# Designing a minibinder for a Rhodococcus FAS1-like dehydratase domain-containing protein

Target sequence: MRGDQVIGLQLPKFGLTVDRSEVVDFALSIGESRPQFTDVEAARAMGHRDVVLPPTYLFSLEFKRPEPYLAVERLGATLSSVLHAEQSFKYSATCHAGDRLDFDPRIDDYFEKSQGRLGFLRRRTTVTREGEPVATLENLVAIRWGADS

Starting binder sequence: MEEKVKGELRIKITLKDGKATVRLSGDEEIVEEMKKNKKELRKLVKQVAEKFGKKISENVPIEIIEE

Structure prediction before any mutation:
């Protein structure tokens, strides 16, 4: 069964320090001009220790992980077989540039529909800062079997 | 300086027939704010497409649906 290869799979854990210039570049690229996302001194005046991460930026950081396609490859799928994705963000605390974030990605589910022609792969990633939870990320991708090998 | 828990934001992206559909759900206030930031949603769509080997145009039509 395809799911036996991936359900419960611990993906490589990784950590990083959030780079201020990368956060500001991301904010500008999405047209975010509010000062807490782009200006350290303004962010500090508002009570933040540094610029604030835009809500979807953690997705960009999660893809810095080692072997980013490990689970898809273990299933024997190719990226061209992916039909759509769902991305979820659940925050427990605000993240800022300069934070040391640790990512703990795990495949927590795989299931099929349409008599095995569609597979659904779910990755759940716990994000912590100094051991305290700051976010949970979920990614669900739909894989079409039989359209590509 | 830490802020307390914010609610959930769920984003579902589907790429089909040269179009992207973005379905938003979660905490009402967060979803309303995300709907206003269409450039962030467009960038996320492009990132998802790139990371999963899907080709899309720079000006891909994006439909935003609140669920």
């Amino acid at each position: 069964m395809r799911g036996d290869q991936v359900i419960g799979l611990q993906l490589p854990k990784f950590g990083l320090t959030v780079d201020r210039s990368e956060v500001v570049d991301f904010a500008l690229s999405i047209g975010e001009s509010r000062p807490q996302f782009t200006d350290v001194e303004a962010a500090r005046a508002m009570g933040h220790r540094d610029v604030v991460l835009p809500p979807t930026y953690l997705f960009s950081l999660e893809f810095k992980r080692p072997e980013p396609y490990l689970a898809v490859e273990r299933l024997g799928a190719t990226l061209s077989s992916v039909l759509h994705a769902e991305q979820s963000f659940k925050y427990s605390a605000t993240c800022h540039a300069g934070d040391r974030l640790d990512f703990d990605p795990r495949i927590d589910d795989y299931f099929e529909k349409s008599q095995g022609r569609l597979g659904f792969l779910r990755r759940r990633t716990t994000v912590t800062r100094e051991g305290e939870p700051v976010a949970t990320l979920e990614n669900l991708v739909a894989i079409r079997w039989g359209a590509d090998s | 300086m830490e802020e307390k828990v914010k609610g959930e934001l769920r984003i579902k992206i589907t790429l089909k027939d040269g179009k992207a559909t973005v379905r938003l759900s979660g905490d009402e206030e967060i979803v309303e704010e995300m709907k206003k930031n269409k450039k962030e949603l467009r960038k996320l769509v492009k990132q998802v497409a790139e990371k999963f080997g899907k080709k899309i145009s720079e000006n891909v039509p994006i439909e935003i649906i609140e669920e």

All structures and binding outcomes here are computed predictions, and none has been measured in an experiment.

## The binder's first strand

Q: The starting binder is the first template. K4Q changes a loop lysine that grazes the target's Ser92, and I13V shortens a first-strand residue whose backbone pairs with the target's Ala85. Is predicted binding a gain, a loss or neutral?

A: Neutral, so the template stays. Gln4 brushes the target's Thr94 and Val13 pairs with its Gln87, suggesting that the strand slides along the target at little cost.

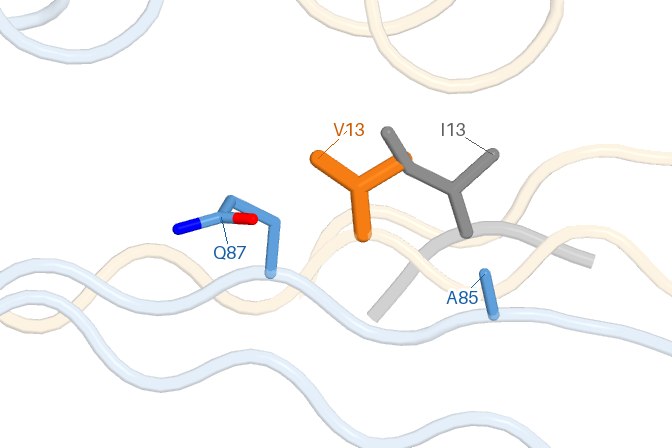
I13V near the target's Ala85 and Gln87, with the old side chain gray, the new one orange and target residues blue. These views use one predicted model apiece and draw its polar contacts as dashes; the text counts only contacts that most of the models share.

Q: In the same strand, R10H replaces an arginine that forms a salt bridge with the target's Glu86 and rests on Ser88. T14P replaces a threonine lying against the target's His84. Is this variant likely to harm binding?

A: Yes, it is predicted to be harmful and is dropped. His10 keeps only a hydrogen bond to Glu86, and Pro14 makes no lasting contact. The lost charge pair or proline's poor fit in a strand could be responsible.

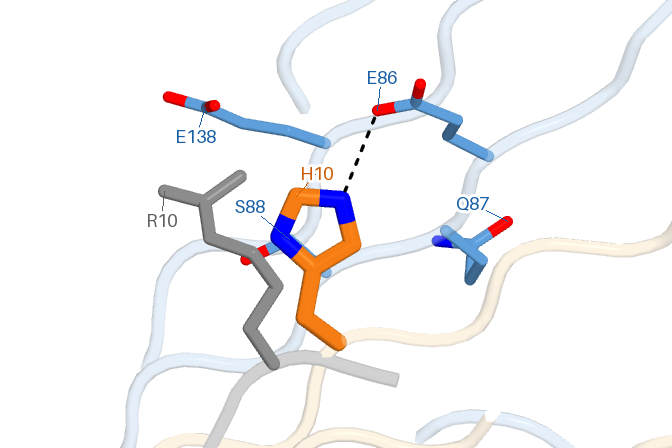
R10H with the target's Glu86, Ser88 and Glu138.

## The second helix and its surroundings

Q: K43H and L44H alter the binder's second helix, where Lys43 leans on the target's Phe26 and Ile30, and Leu44 on its Phe59. Should we expect binding to stay intact or change?

A: Expect a change for the better; this variant becomes the template. His43 keeps the same partners, while His44 adds the target's Gln87 to Phe59. A polar ring may suit a spot between aromatic and amide side chains, though neither substitution is tested alone.

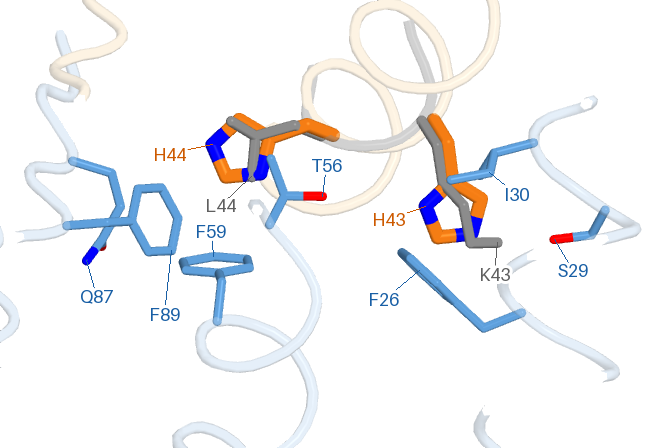
K43H and L44H among the target's Phe26, Ile30, Phe59 and Gln87.

Q: E2S removes a loop's salt bridges to the target's Arg49 and Arg129. In the second helix, E40P replaces a glutamate that touches the target's Ile30 and hydrogen-bonds to Thr56, V48M changes a contact with Phe59, and K51R one with Phe63 and Tyr69. Does the variant gain or lose predicted affinity?

A: It loses predicted affinity and is set aside. Ser2 only skims the target's His48, and Pro40 keeps Ile30 but loses Thr56. Met48 additionally reaches the target's Ala85, and Arg51 retains the old contacts. The missing polar bonds and a proline within a helix are plausible causes.

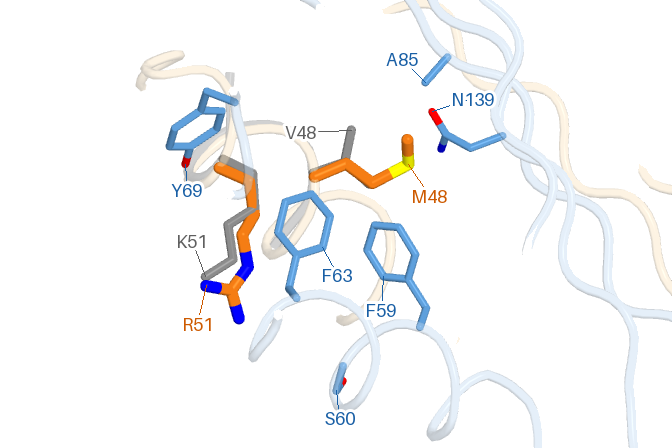
V48M and K51R beside the target's Phe59, Phe63, Tyr69 and Ala85.

Q: E2P replaces the same salt-bridging glutamate. In the first strand, K6A trims a lysine resting on the target's Ser92, and L9E changes a residue backbone-paired with its Phe89. H43F swaps the ring against the target's Phe26 and Ile30. Is the prediction gain, loss or neutral?

A: Loss, and the template stands. Pro2 loses contact, Ala6 only grazes the target, and Phe43 keeps the same partners. Glu9 now pairs with the target's Tyr91, so the strand has slipped, perhaps because a charge sits poorly near Phe89.

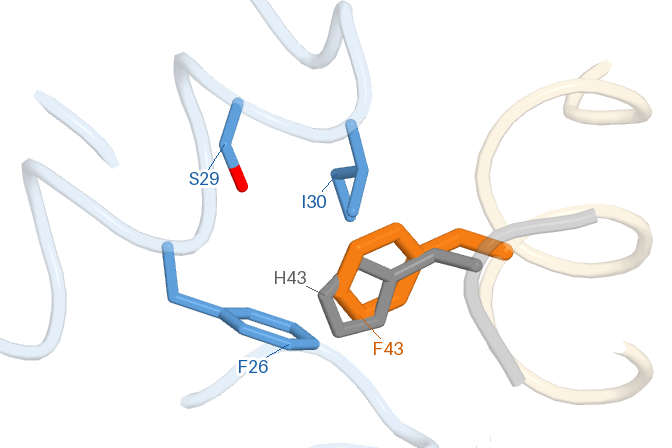
H43F next to the target's Phe26, Ser29 and Ile30.

Q: G7A adds a methyl group where the first strand's backbone pairs with the target's Tyr91. F52Y adds a hydroxyl to a second-helix ring lying on the target's Val82 and Val141. Is this likely to be harmful?

A: No, it is predicted to be beneficial, and both substitutions enter the template. Ala7 keeps the backbone bond and also presses against Tyr91, while Tyr52 stays on both valines. The added contact and alanine's stiffer backbone may help, but the tyrosine could contribute too.

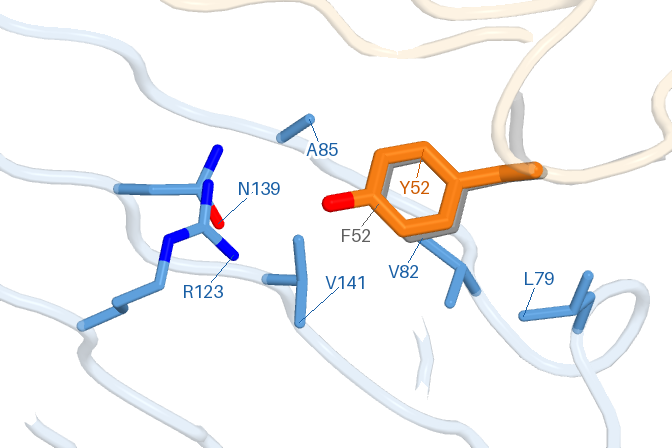
F52Y with the target's Val82, Arg123, Asn139 and Val141.

Q: V48A shrinks the second-helix residue against the target's Phe59. K51E reverses the charge of a lysine that touches the target's Phe63 and has a backbone hydrogen bond with Tyr69. Should we expect binding to hold or change?

A: The prediction is a change for the better, giving a new template. Ala48 touches the target's Phe59 and His84. Glu51 keeps the old contacts, forms salt bridges with the target's Arg65 and Arg123, and hydrogen-bonds to His84 and Asn139. An acid probably suits these arginines better than lysine or arginine does, and the smaller alanine may let the helix settle closer.

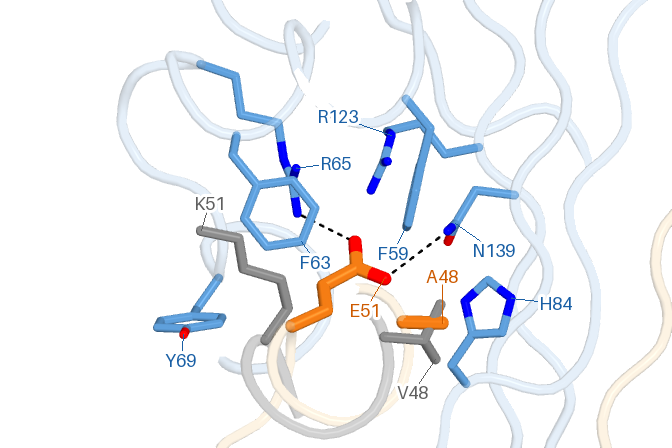
V48A and K51E amid the target's Phe59, Arg65, His84 and Arg123.

## The strand pairing and nearby loops

Q: L9F enlarges a strand leucine that pairs with and lies against the target's Phe89. N37G removes a loop asparagine hydrogen-bonded to the backbone of the target's Ile30. Does predicted affinity rise or fall?

A: Neither; it is about conserved, and the template stays. Phe9 holds the pairing and also reaches the target's Pro55 and Thr56, while Gly37 loses contact. Position 9 seems to accept a larger hydrophobic group, although the two effects might cancel.

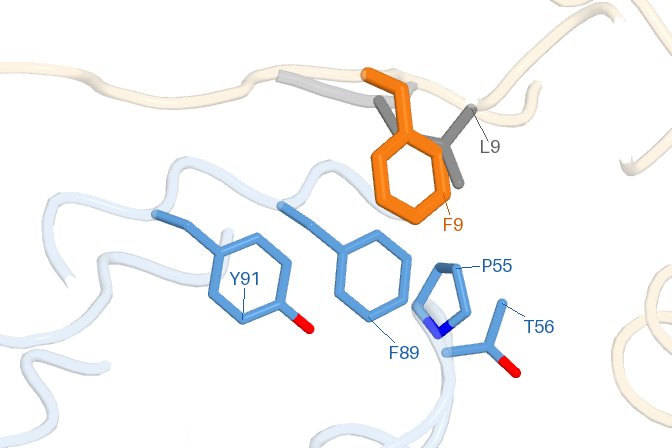
L9F near the target's Pro55, Thr56 and Phe89.

Q: K4G removes a loop side chain that skims the target's Tyr91 and Ser92. K6I replaces a strand lysine that pairs with Tyr91 and rests on Ser92. I62L and E63I alter third-strand residues with no stable target contact. Is the predicted result gain, loss or neutral?

A: Gain, and all four are carried into the template. Ile6 keeps the backbone bond and lies across the target's Tyr91, Ser92 and Ala93. Gly4 remains peripheral, and Leu62 and Ile63 still make no stable contact. A branched, strand-favoring residue at position 6 is a plausible contributor, though effects on the binder's fold could also matter.

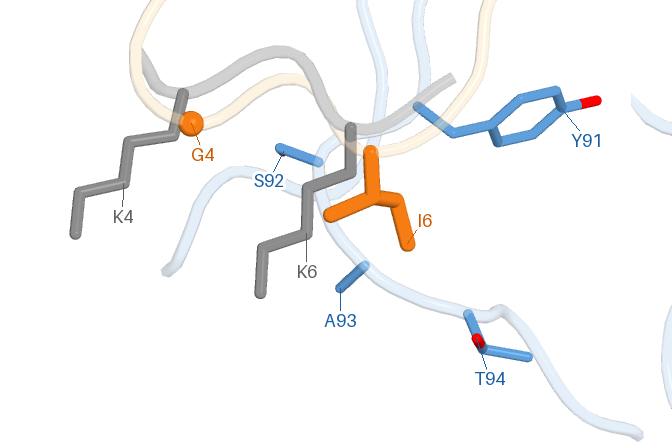
K4G and K6I along the target's Tyr91, Ser92 and Ala93.

Q: I11Y changes a strand residue backbone-paired with the target's Gln87. I30K replaces the binder's own Ile30, which lies in the first helix against the target's Pro55. Is harm to binding likely?

A: Yes, the predicted harm is large, and the variant is discarded. Tyr11 keeps the pairing and reaches the target's Thr56 and Phe89, but the binder's Leu9 loses its side-chain contact with Phe89, and Lys30 leaves Pro55. The ring may crowd its neighbors, while lysine is a poor stand-in for a hydrophobic contact.

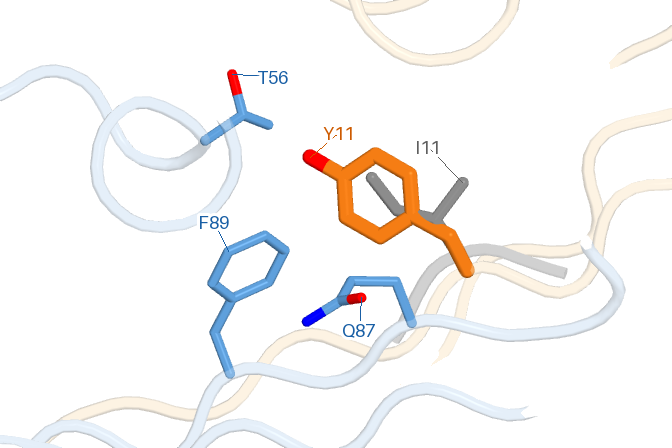
I11Y beside the target's Thr56, Gln87 and Phe89.

## The helices and strand together

Q: E33R reverses a first-helix charge close to the target's Glu32 and Arg34. E51D shortens the second-helix acid that bridges to the target's Arg65 and contacts Phe63 and Tyr69. Should we expect binding to stay intact or change?

A: Expect it to stay about intact; the template is unchanged. Asp51 preserves those contacts, so charge appears to matter more than length. Arg33 merely trades a like-charged neighbor, Glu32, for another, Arg34.

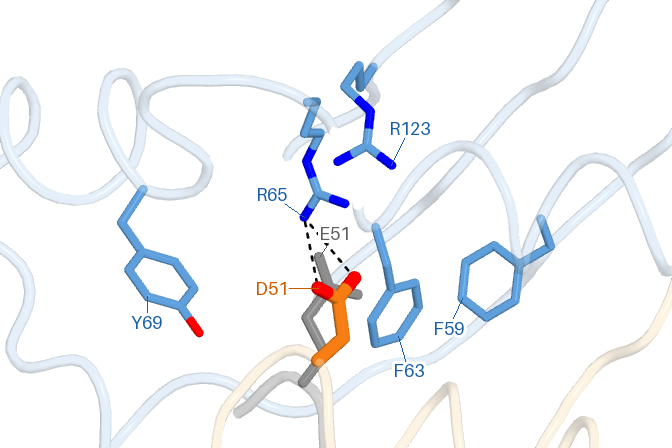
E51D with the target's Phe63, Arg65, Tyr69 and Arg123.

Q: V5W changes a loop contact with the target's Lys90. A7I and I11H alter strand residues paired with its Tyr91 and Gln87. H44V replaces the helix histidine touching the target's Thr56, Phe59, Gln87 and Phe89. Does the variant gain or lose predicted affinity?

A: It loses a great deal of predicted affinity and is dropped. Trp5 only brushes the target, Ile7 and His11 keep their pairings, and His11 also touches Phe89. Val44 no longer reaches Gln87 or Phe89. That gap may be costly, as may replacing Ile11 again, but the substitutions cannot be separated.

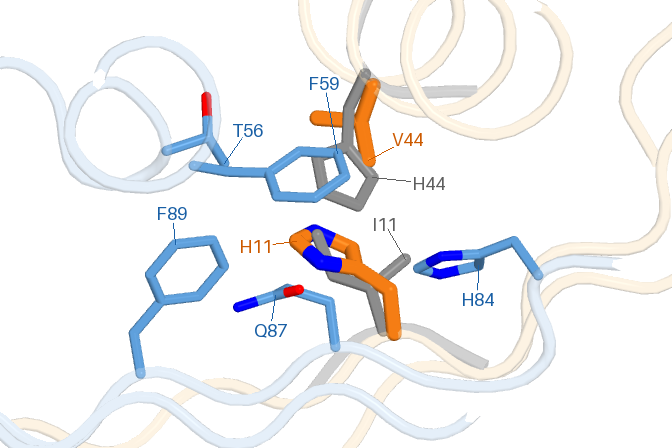
I11H and H44V around the target's Thr56, Phe59, Gln87 and Phe89.

Q: V5P in the loop and E8Y in the first strand both change residues resting on the target's Lys90. Is predicted binding a gain, a loss or neutral?

A: Neutral, leaving the template as it is. Pro5 and Tyr8 both still touch Lys90, which suggests that this contact does not require an acid.

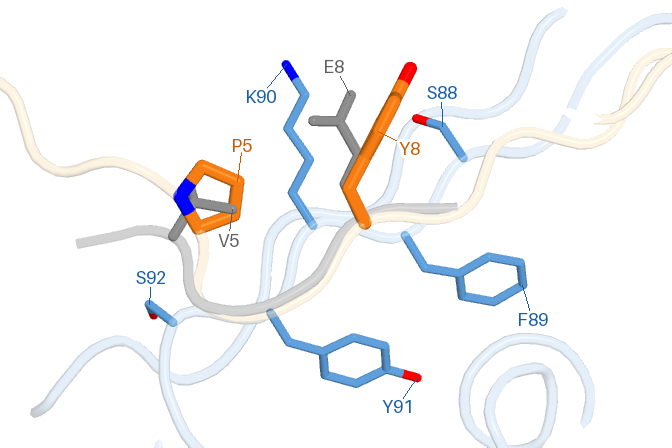
V5P and E8Y near the target's Ser88, Lys90 and Ser92.

Q: A7R and L9R put arginines at strand positions that pair with and lie against the target's Tyr91 and Phe89, respectively. Are they likely to harm binding?

A: Yes, harm is predicted, and neither is kept. Arg7 loses contact, and Arg9 takes over the pairing with Tyr91. The slip echoes the variant containing L9E, suggesting that this aromatic surface disfavors either charge.

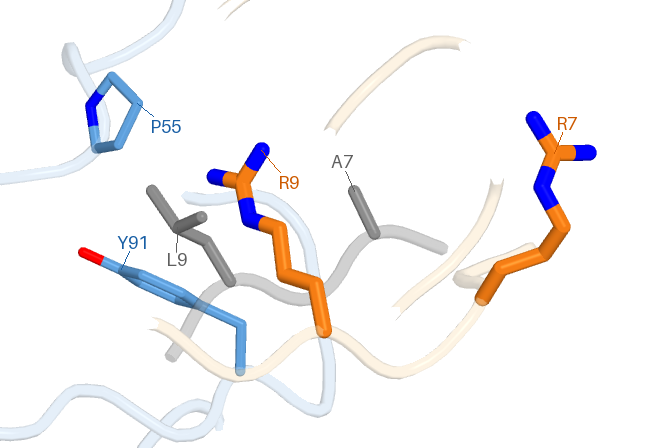
A7R and L9R near the target's Pro55 and Tyr91, with the old binder overlaid on the new pose.

Q: L9Q makes the strand residue against the target's Phe89 polar. Q47F replaces a second-helix glutamine that touches the target's Phe59, Ser60 and Phe63 and hydrogen-bonds to Ser60. Should we expect binding to hold or change?

A: Expect a large change for the worse, so the template remains. Gln9 keeps its contacts, but Phe47 retains only a touch on Ser60, without the hydrogen bond. A rigid ring may fit badly here, and a polar group beside Phe89 may add to the cost.

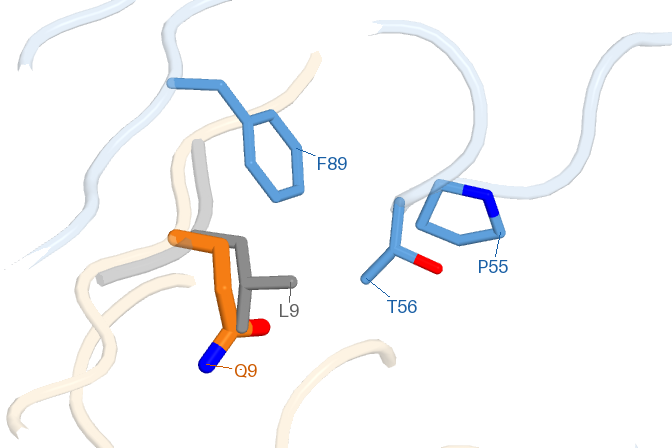
L9Q beside the target's Pro55, Thr56 and Phe89.

Q: In the second helix, H43N replaces the ring on the target's Phe26 and Ile30, and Q47M changes the glutamine contacting its Phe59, Ser60 and Phe63. Does predicted affinity rise or fall?

A: Neither; predicted affinity is roughly conserved, and the template stays. Asn43 keeps only Ile30, while Met47 picks up Phe26 and retains its other neighbors without the hydrogen bond. Flexibility and shape may therefore matter more at position 47 than that bond.

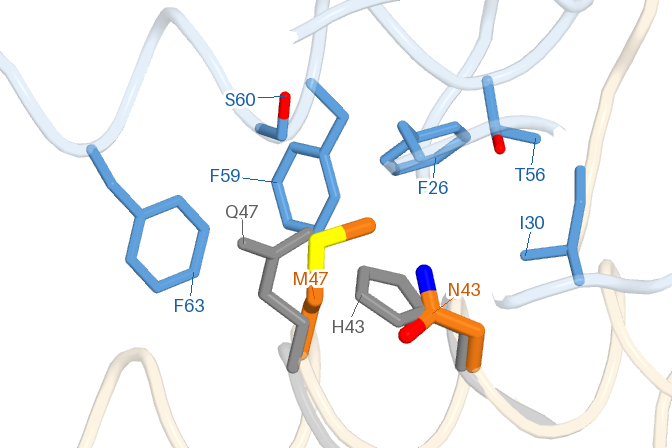
H43N and Q47M among the target's Phe26, Ile30, Phe59, Ser60 and Phe63.

Q: E8D and I11A shorten strand residues contacting the target's Lys90 and Gln87. E33F replaces the first-helix acid near its Glu32 and Arg34. E40K reverses the charge of the second-helix residue that touches the target's Ile30 and hydrogen-bonds to Thr56. Is the prediction gain, loss or neutral?

A: A large loss, and the variant is discarded. Asp8 and Ala11 keep their contacts, Phe33 rests on Glu32, and Lys40 loses Thr56, as Pro40 did. Those missing hydrogen bonds are a likely cost. Ile11 may also support the fold, since its target contacts do little to explain why every variant replacing it fares so poorly.

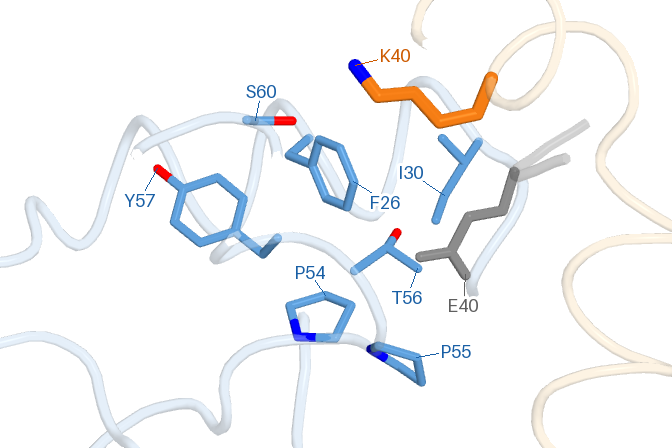
E40K near the target's Ile30, Pro55, Thr56 and Tyr57.

## What this target wants from a binder

The best design is the last template, which carries K4G, K6I, G7A, K43H, L44H, V48A, K51E, F52Y, I62L and E63I. It is predicted to bind far better than the start, with a confidently modelled interface.

Final binder sequence: MEEGVIAELRIKITLKDGKATVRLSGDEEIVEEMKKNKKELRHHVKQAAEEYGKKISENVPLIIIEE

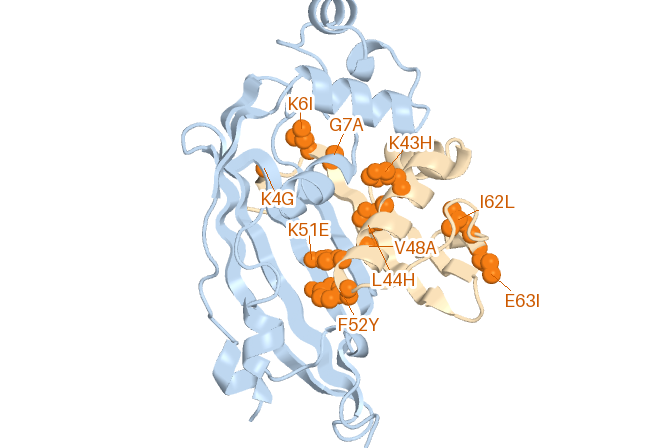
The final complex, with the target pale blue, the binder pale orange and side chains that differ from the start as orange spheres.

Substitutions were tested in groups, so preferences at single positions are inferences. The predictions favor a binder strand paired with the target from Ala85 to Tyr91. On the binder, they favor isoleucine at 6, alanine at 7, leucine or phenylalanine at 9, and isoleucine at 11, with Arg10 facing the target's Glu86.

Along the binder's second helix, they favor Glu40 bonded to the target's Thr56, histidine at 44, and flexible glutamine or methionine at 47. Small Ala48 suits the target's Phe59, an acid at 51 complements its Arg65, and Tyr52 covers its Val82 and Val141. Binder position 43 accepts histidine or asparagine, and positions 5, 8 and 33 tolerate some change.

The predictions argue against charged or polar residues at binder position 9, proline in the paired strand, and replacing Ile11 or Glu40. They also disfavor lysine at binder position 30, valine at 44, a bulky ring at 47 and a positive charge at 51.